The target is an IPExxxVDY family protein from a Bacteroidales bacterium.

Target sequence: MGYTGKIKKFHLSASDDDIPSLIGIVSSEPDYRLSLKLNRKLGIALKSISPVEFADETGAEFRFSRFSDSPSHPTSGLQLVCNRSLRNFLLPKLKNIDFLILIPGSTDEQILEKLMADLRETDSISGVFNIDPKALKDKNLKYLF

Starting minibinder sequence: MSRRRRRRRFRRYGYVILRVPEDLTISDEVLDAIARRARALARLAEDEDEAREYLEVLRRRLQRYFGAPVELELVEEEN

Computed backbone of the complex, before any changes:
Amino acid sequence: MGYTGKIKKFHLSASDDDIPSLIGIVSSEPDYRLSLKLNRKLGIALKSISPVEFADETGAEFRFSRFSDSPSHPTSGLQLVCNRSLRNFLLPKLKNIDFLILIPGSTDEQILEKLMADLRETDSISGVFNIDPKALKDKNLKYLF
Amino acid sequence: MSRRRRRRRFRRYGYVILRVPEDLTISDEVLDAIARRARALARLAEDEDEAREYLEVLRRRLQRYFGAPVELELVEEEN
């Protein structure tokens, strides 16, 4: 078969085009029910994947459920991620946000606006916010992206 | 080539090197996704130390995903 597993070089860019769009969702739904509702509303196939997991400097461990419509792809596709687990937050600067949606950074603005409109039409979602990751300055973004 | 990049600026010049075992097969689509993610993380970082920290998190996630050793190295081409 073809060659892989070598050295690959990725040139850095000054452009923000690769930064994912981040949408905050306010909803009291359990994660699995929200994922099914989004599948029906958006025509996608979110499936559970490995959660966002990390430990803080004291060794305390944190775990937040994650879903992807491209589960075989490590860093692409639409993802739904819990922002809240009991009293813990994945992104502590967003304490009013229950779920996060990640969308590839090259997504056209009109497509993003349509997506947000569809999310607002979902009866179990009471808030939808477009969040600028650069302005947020939350260090835990490193675990989400 | 030109040395006009000698002034030290984290985000003006540089690259990320991905190293994986030679027998690991990675599609071009997956490589492109990894590149975009690495660039996004480096762009979100405020300095070189933060960029290295963020890339280390990505490296660990990729290592888990591939089930194989992964290295990600940030290299600046300036002073």

Every structure and binding outcome here comes from computational prediction rather than measurement.

## Design 1

Problem: What's the binding verdict on A35L/A40E/R43Q?

Solution: Unfavorable, with far weaker binding predicted. All three sites lie in the binder's first helix. Gln43 gives up arginine's salt bridge to target Asp16 and its hydrogen bond to the backbone of target Ala14. Glu40 puts a negative charge against target Asp18, probably a poor match. Leu35 reaches more of the target than alanine does, but binder Leu18 and Ile34 lose touch with target Phe10. The starting design remains the running best.

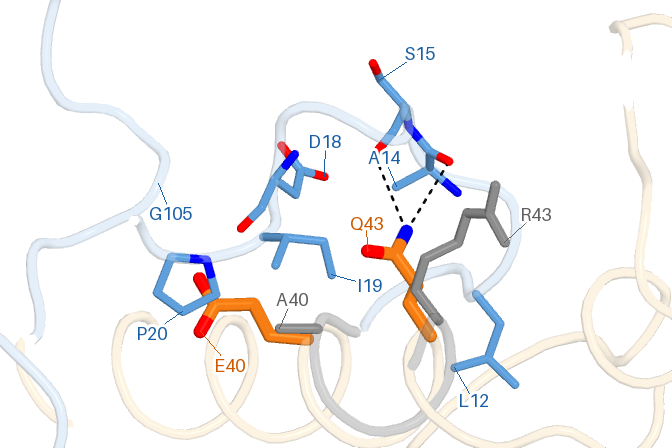
R43Q and A40E near target Ala14, Asp18 and Ile19, with old side chains gray, new ones orange and target residues blue. Here and below, any dashes link polar atoms that lie close in one sampled model; a bond that most other predictions lack is treated as absent in the text.

## Design 2

Problem: How should L18I/V20Y/Y65Q rank against the running best in binding the target?

Solution: Above it, by prediction. In the binder's first strand, Ile18 keeps its backbone pairing with target Lys8 and still rests on target Phe10. Tyr20 adds a backbone hydrogen bond to target Lys6 and lies against both lysines. Gln65, in the second helix, drops tyrosine's contacts with target Ser72 and Pro74. Longer strand pairing may explain the gain, though no substitution is tested alone. All three carry forward.

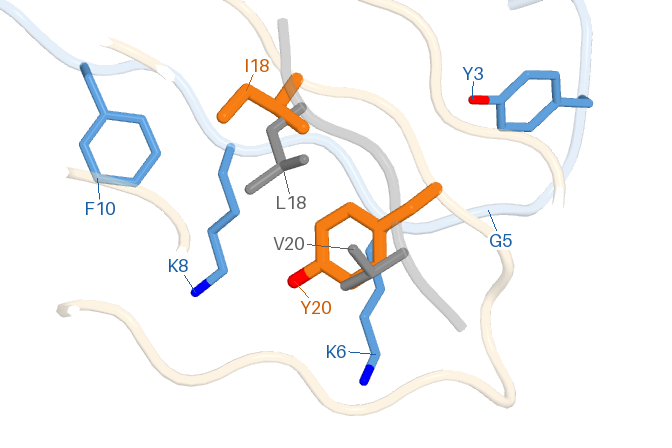
L18I and V20Y beside target Lys6, Lys8 and Phe10.

## Design 3

Problem: Would Y20R/L24I/R39A strengthen the binder's grip?

Solution: No, the predicted grip weakens. Arg20 keeps the backbone bond to target Lys6 but leaves target Lys8, and brings positive charge to a lysine-rich strand. The binder loop loses its hold on that same Lys6 with Ile24. Ala39 cannot reproduce arginine's salt bridge to target Asp18 or its hydrogen bonds to the backbone of target Leu12 and Ser13.

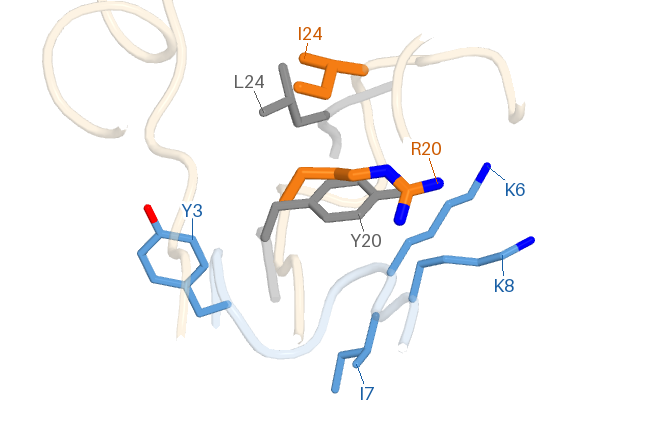
Y20R and L24I near target Lys6, Ile7 and Lys8.

## Design 4

Problem: Will the target be bound less tightly after Y15F/L44M/E53D?

Solution: Yes, less tightly in the model. Yet each new side chain keeps its partners: Phe15 lies on target Lys9 and His11, Met44 meets target Ile19, Pro133, Lys134 and Phe145, and Asp53 bridges to target Lys142. Binder Arg19 does lose target Tyr3, but the contacts offer no clear explanation.

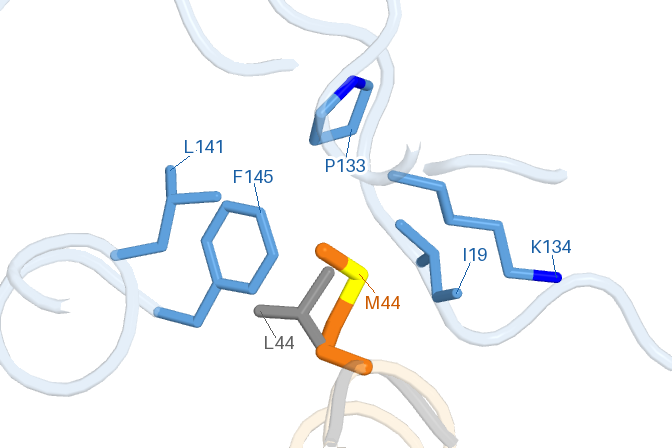
L44M among target Ile19, Pro133, Lys134, Leu141 and Phe145.

## Design 5

Problem: Gain, loss or no change from P21A/Y54R/R61W?

Solution: A large predicted loss, with no reliable placement of the binder, so only the old contacts can guide us. Binder Pro21 merely grazes the target. In the second helix, Tyr54 lies against target Lys142, where an arginine could be repelled. Binder Arg61 hydrogen-bonds to the backbone of target Lys142, Tyr143 and Phe145, a network that tryptophan's single side-chain donor is unlikely to replace.

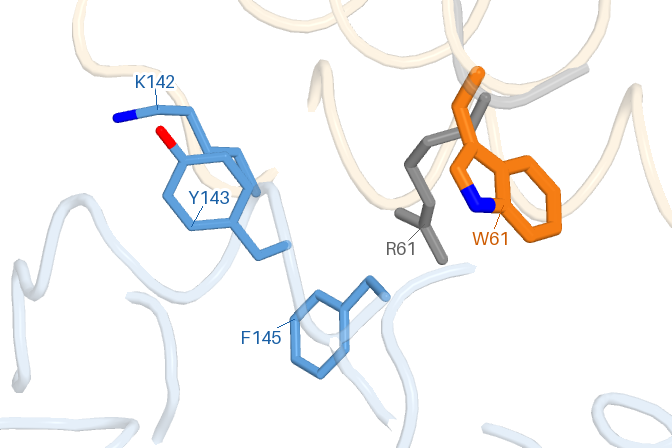
R61W, overlaid on the running best's pose, near target Lys142, Tyr143 and Phe145.

## Design 6

Problem: Is D28P/R39E/L41Y a better binder, a worse one or equivalent?

Solution: A far worse binder, as predicted, and its position on the target is uncertain. Pro28 removes the charge that pairs with target Lys8. Glu39 reverses the charge facing target Asp18, plausibly turning attraction into repulsion. Tyr41 puts a bulkier ring where leucine meets target Lys142. Any of these first-helix changes could contribute.

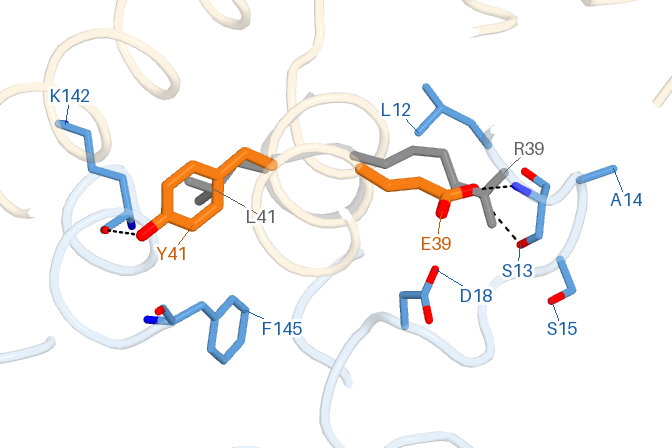
R39E and L41Y with target Leu12, Ser13, Asp18 and Lys142.

## Design 7

Problem: What's the binding verdict on L31Q/R39Q/L44P?

Solution: Strongly unfavorable in the prediction, which finds no trustworthy arrangement of the pair. Gln31 makes a contact with target Lys8 and Phe10 more polar, and neutral Gln39 cannot form a salt bridge with target Asp18. Pro44 removes the leucine lodged by target Pro133 and Phe145 and may distort the helix end, since proline lacks a backbone amide hydrogen.

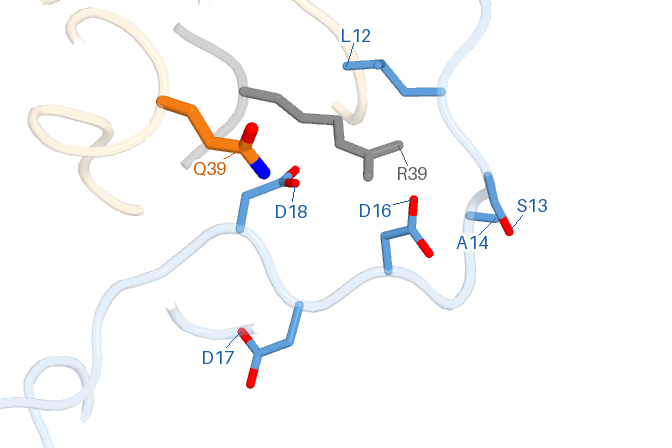
R39Q, overlaid on the running best's pose, near target Leu12, Ser13, Asp16 and Asp18.

## Design 8

Problem: Where should V16I/R19I/E22L rank against the running best?

Solution: Below it in predicted binding. On the binder strand, Ile16 keeps its backbone pairing with target Phe10 and reaches target Leu12, while Ile19 retains target Ile7 but loses Tyr3. Leu22 adds loop contacts with target Thr4, Gly5 and Lys6. However, binder Arg36 loses target Leu12 and its salt bridge to Asp18, so the additions may come at the first helix's expense.

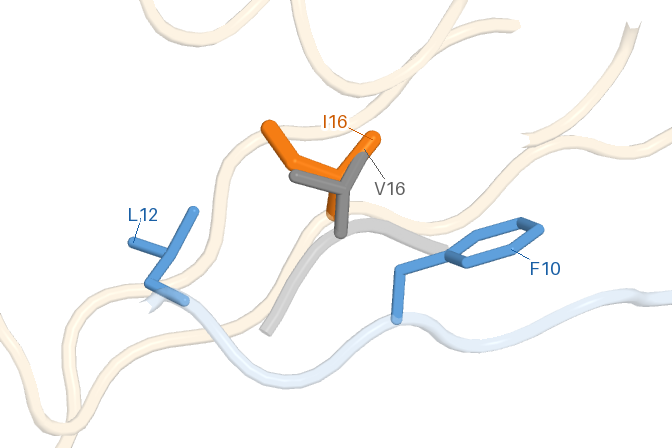
V16I beside target Phe10 and Leu12.

## Design 9

Problem: Would G14L/R36V/A40V tighten the grip on the target?

Solution: No, the modelled grip loosens. Leu14 preserves glycine's backbone pairing with target Leu12. Val36 forfeits arginine's salt bridges to target Asp16 and Asp18. Val40 touches more than alanine does, adding target Pro20 and Phe145, but binder Arg39 and Arg43 each lose a hydrogen bond to the target backbone. Extra packing apparently does not repay the lost polar contacts.

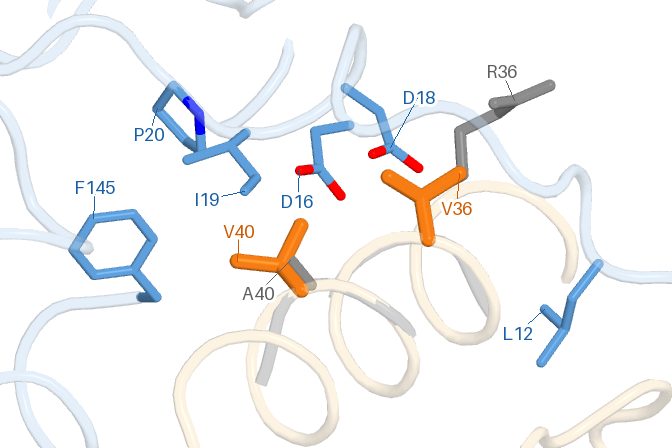
A40V and R36V near target Asp16, Asp18, Ile19 and Phe145.

## Design 10

Problem: Will the target be held less tightly after A35S/A40E/Y54V?

Solution: Yes, much less tightly by prediction, and no dependable pose emerges. Ser35 introduces a hydroxyl where alanine meets the nonpolar ring of target Phe10. Glu40 again brings an acid to the site facing target Asp18. Val54 removes the aromatic ring that lies along target Lys142. Both designs containing A40E fare very poorly, which suggests charge repulsion without isolating it.

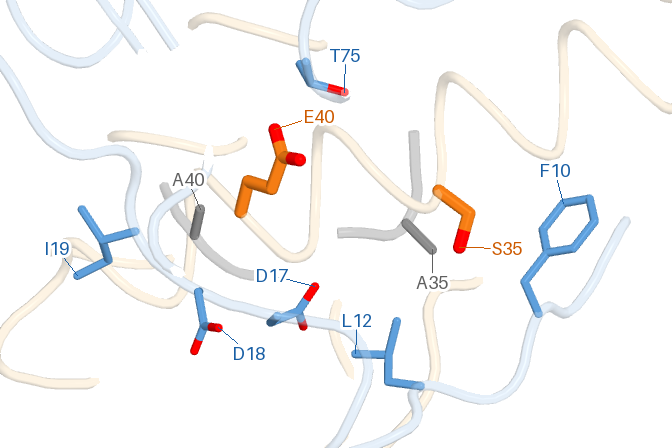
A40E and A35S near target Phe10, Asp18 and Ile19.

## Design 11

Problem: Gain, loss or no change from G14V/V30E/D32S?

Solution: A predicted gain. Val14 keeps the backbone bond to target Leu12, Glu30 only brushes target His73 as valine does, and Ser32 takes over aspartate's contact with target Phe10. Elsewhere, binder Glu22 and Arg39 gain hydrogen bonds to target Lys6 and Asp16, respectively. Valine suits strands better than flexible glycine and may steady this one, but the contacts do not single out a cause. All three substitutions join the running best.

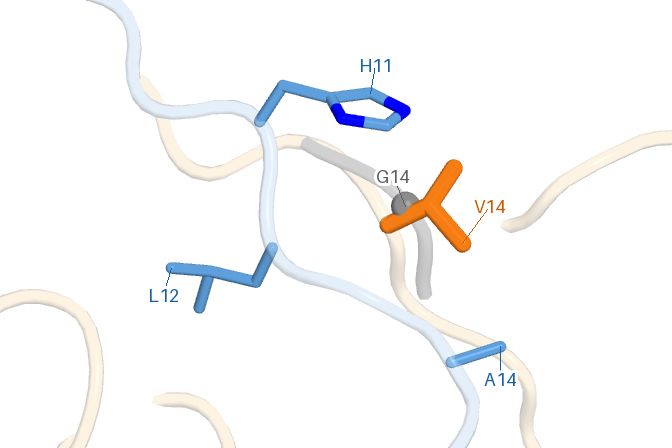
G14V beside target His11, Leu12 and Ala14.

## Design 12

Problem: Is A33R/E53D/E78P better, worse or equivalent as a binder?

Solution: About equivalent in the prediction. Arg33 reaches from the first helix to hydrogen-bond with target His73, Asp53 keeps the salt bridge to target Lys142, and position 78 stays clear of the target. Binder Arg39 and Arg61 each lose a hydrogen bond to the target backbone, perhaps offsetting the new one. The running best stays unchanged.

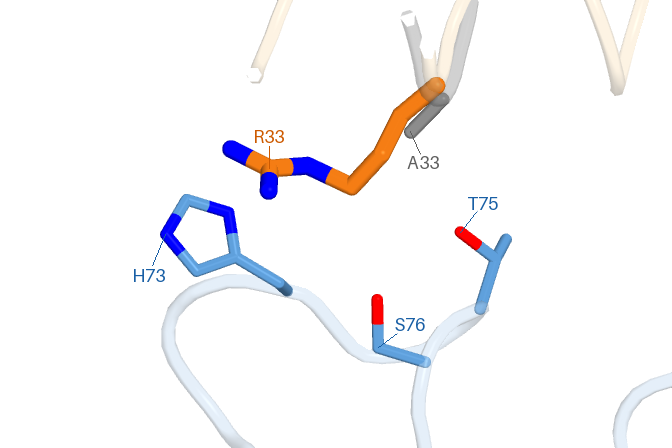
A33R near target His73, Thr75 and Ser76.

## Design 13

Problem: What's the binding verdict on R61Y/E76P/E78P?

Solution: Unfavorable, with weaker binding expected. Tyr61 only skims target Arg66, abandoning arginine's hydrogen bonds to the backbone of target Lys142 and Tyr143. Positions 76 and 78 make no lasting target contact before or after, although Pro76 could disturb the binder's second strand. The lost bonds are a plausible cause, consistent with the design containing R61W.

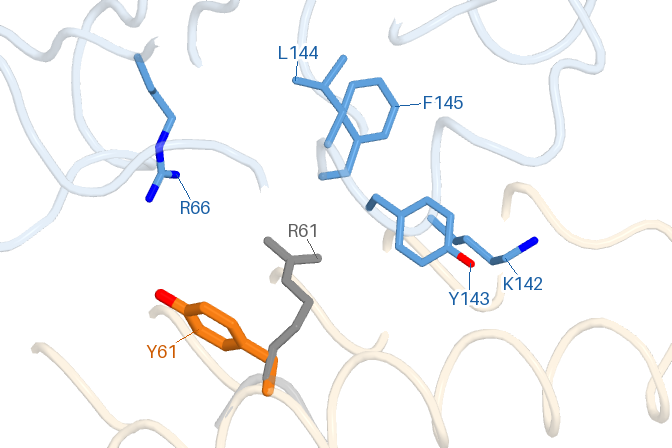
R61Y near target Arg66, Lys142 and Tyr143.

## Design 14

Problem: How should R19I/P21D/Y54W rank against the running best?

Solution: Far below it in modelled binding. Trp54 extends tyrosine's contact with target Lys142 to Lys139 and Leu141. However, Ile19 leaves target Ile7, Asp21 makes no persistent contact, and binder Val14 loses its backbone bond to target Leu12. Binder residues 16 to 18 acquire new partners, suggesting that the strand has slipped along the target.

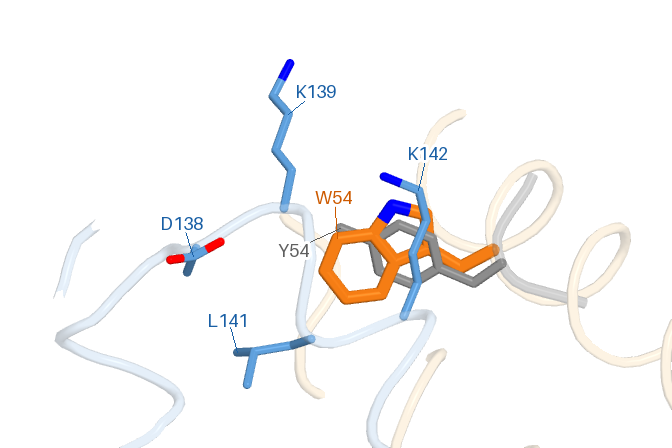
Y54W beside target Lys139, Leu141 and Lys142.

## Design 15

Problem: Would E29D/L31K/L44Y strengthen the binder's hold?

Solution: No, the predicted hold is far weaker. The shorter Asp29 hardly reaches target His73. Lys31 trades leucine's packing on target Lys8 and Phe10 for a likely repulsive approach to target Lys6, and binder Asp28 loses its salt bridge to Lys8. Tyr44 keeps leucine's partners and adds hydrogen bonds to the backbone of target Pro133 and Asp138, so the visible damage lies mostly around position 31.

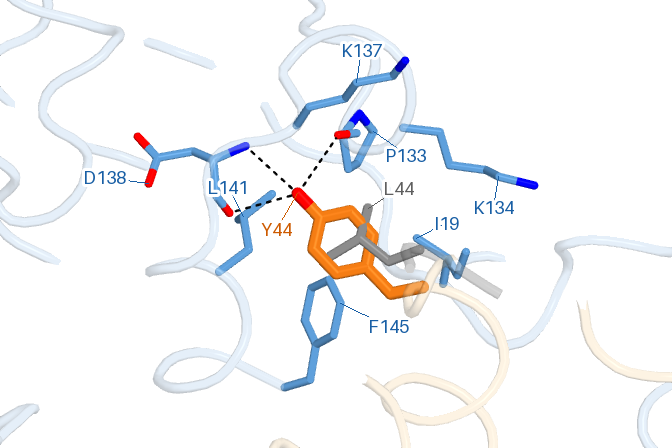
L44Y among target Pro133, Lys134, Asp138, Leu141 and Phe145.

## Design 16

Problem: Will the target be bound less tightly after A33V/A35V/E50M?

Solution: Yes, looser binding is predicted. Val33 and Met50, like their predecessors, remain at the fringe, near target Thr75 and Lys139 respectively. Val35 still meets target Phe10, but binder Ser32 loses that ring and binder Asp28 loses its bridge to target Lys8. Branched valines may fit this helix less well than alanines.

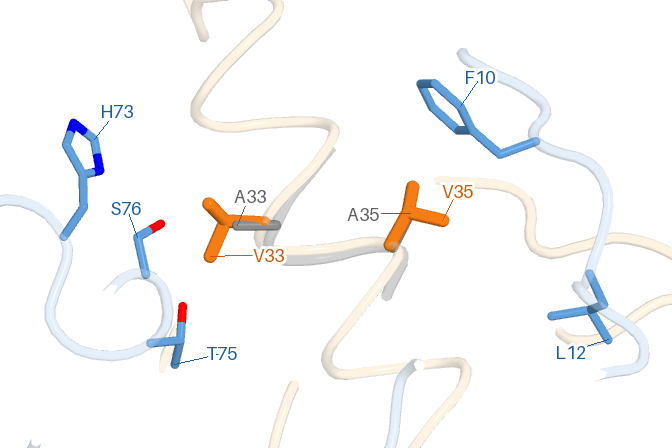
A35V and A33V near target Phe10, His73 and Thr75.

## Design 17

Problem: Gain, loss or no change from E22H/A40R/E53D?

Solution: A computed loss. His22 keeps the backbone bond to target Lys6, and Asp53 keeps the bridge to target Lys142. Arg40 might seem suited to target Asp18, yet it only packs there and against Ile19 and Pro20, while binder Arg36 loses both salt bridges. Designs with glutamate, valine or arginine at position 40 all fall behind, suggesting limited room whatever the charge.

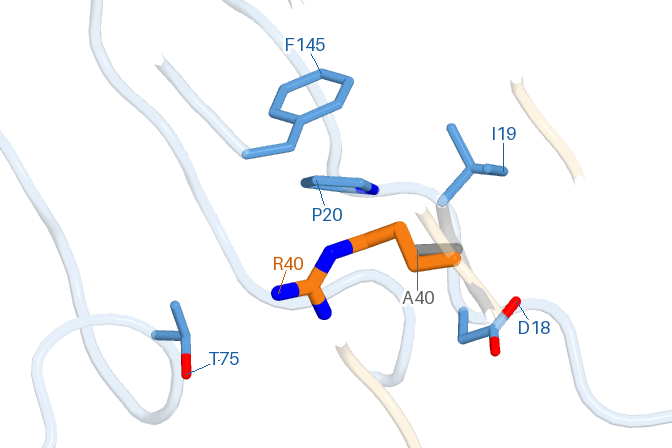
A40R beside target Asp18, Ile19 and Pro20.

## Design 18

Problem: Does R37E/L41M/L44F make a better, worse or equivalent binder?

Solution: A much worse one by prediction, with no convincing bound structure. Binder Arg37 hydrogen-bonds to the backbone of Phe145, the target's last residue, whose terminal carboxylate could repel Glu37. Met41 changes the shape presented to target Lys142, and Phe44 brings a rigid ring to leucine's site among target Pro133, Lys134, Leu141 and Phe145. Their separate effects are unknown.

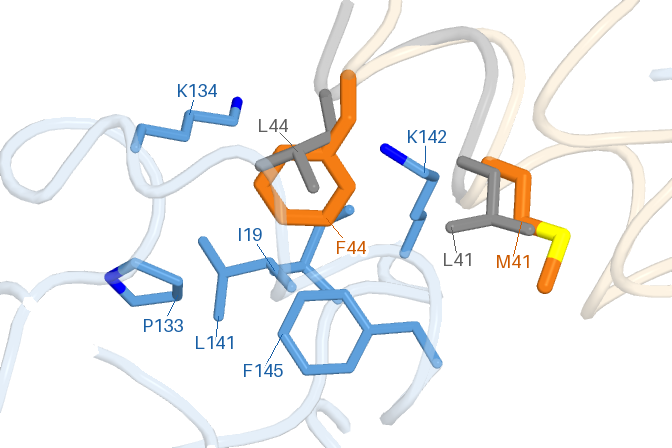
L44F and L41M near target Pro133, Leu141, Lys142 and Phe145.

## Design 19

Problem: What's the binding verdict on R36F/E50N/Y54F?

Solution: Unfavorable, as predicted binding weakens. Phe36 packs against target Leu12, Asp16 and Asp18 but cannot form arginine's salt bridges. Asn50 loses a marginal contact with target Lys139, while Phe54 still lies on target Lys142. As with R36V, removing positive charge beside the target's acidic loop is a likely cost.

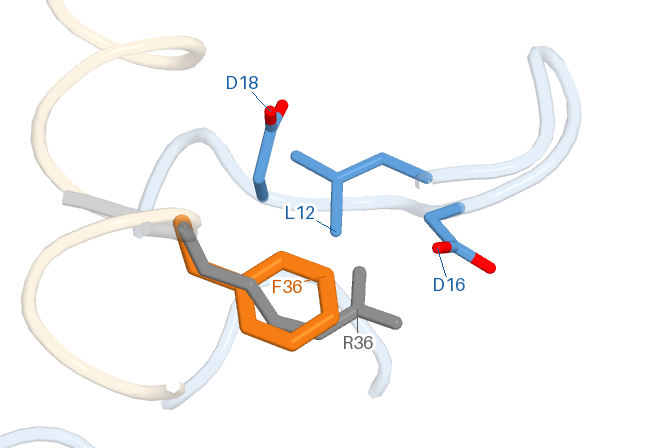
R36F beside target Leu12, Asp16 and Asp18.

## What this target wants

The best design overall is Design 11, which carries G14V/L18I/V20Y/V30E/D32S/Y65Q and is predicted to bind better than the starting design, with a confidently modelled interface.

Final sequence: MSRRRRRRRFRRYVYVIIRYPEDLTISDEELSAIARRARALARLAEDEDEAREYLEVLRRRLQRQFGAPVELELVEEEN

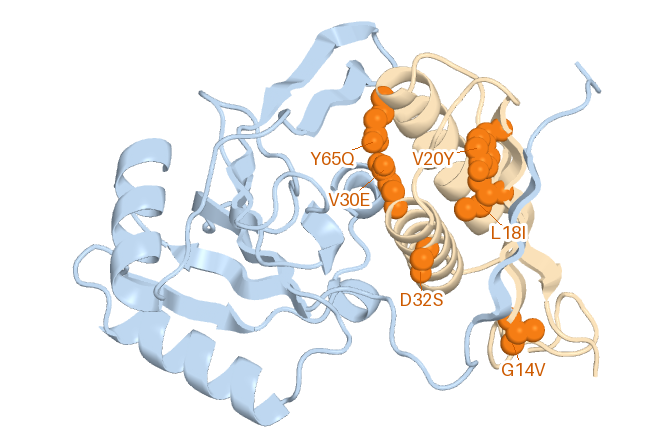
The whole final complex, with the target pale blue, the binder pale orange and side chains that differ from the start as orange spheres.

The predictions favor a binder strand whose Val14, Val16, Ile18 and Tyr20 pair through their backbones with target Leu12, Phe10, Lys8 and Lys6. Nonpolar Leu31 and small Ala35 on the binder help cover target Phe10, while binder Asp28 complements target Lys8.

At the target's acidic loop, around Asp16 and Asp18, the models favor binder arginines at 36, 39 and 43, with a small alanine at 40. Near the target's C-terminus, they favor leucine at binder position 44, tyrosine at 54, an acidic residue at 53 to meet target Lys142, and arginines at 37 and 61 to hydrogen-bond with the target backbone.

The predictions argue against removing those arginines, enlarging positions 35 or 40, or placing like charges opposite the target's acidic loop or lysine-rich strand. Added contacts often accompany weaker predicted binding when existing ones are lost. Because substitutions always come in groups, each of these preferences is an inference.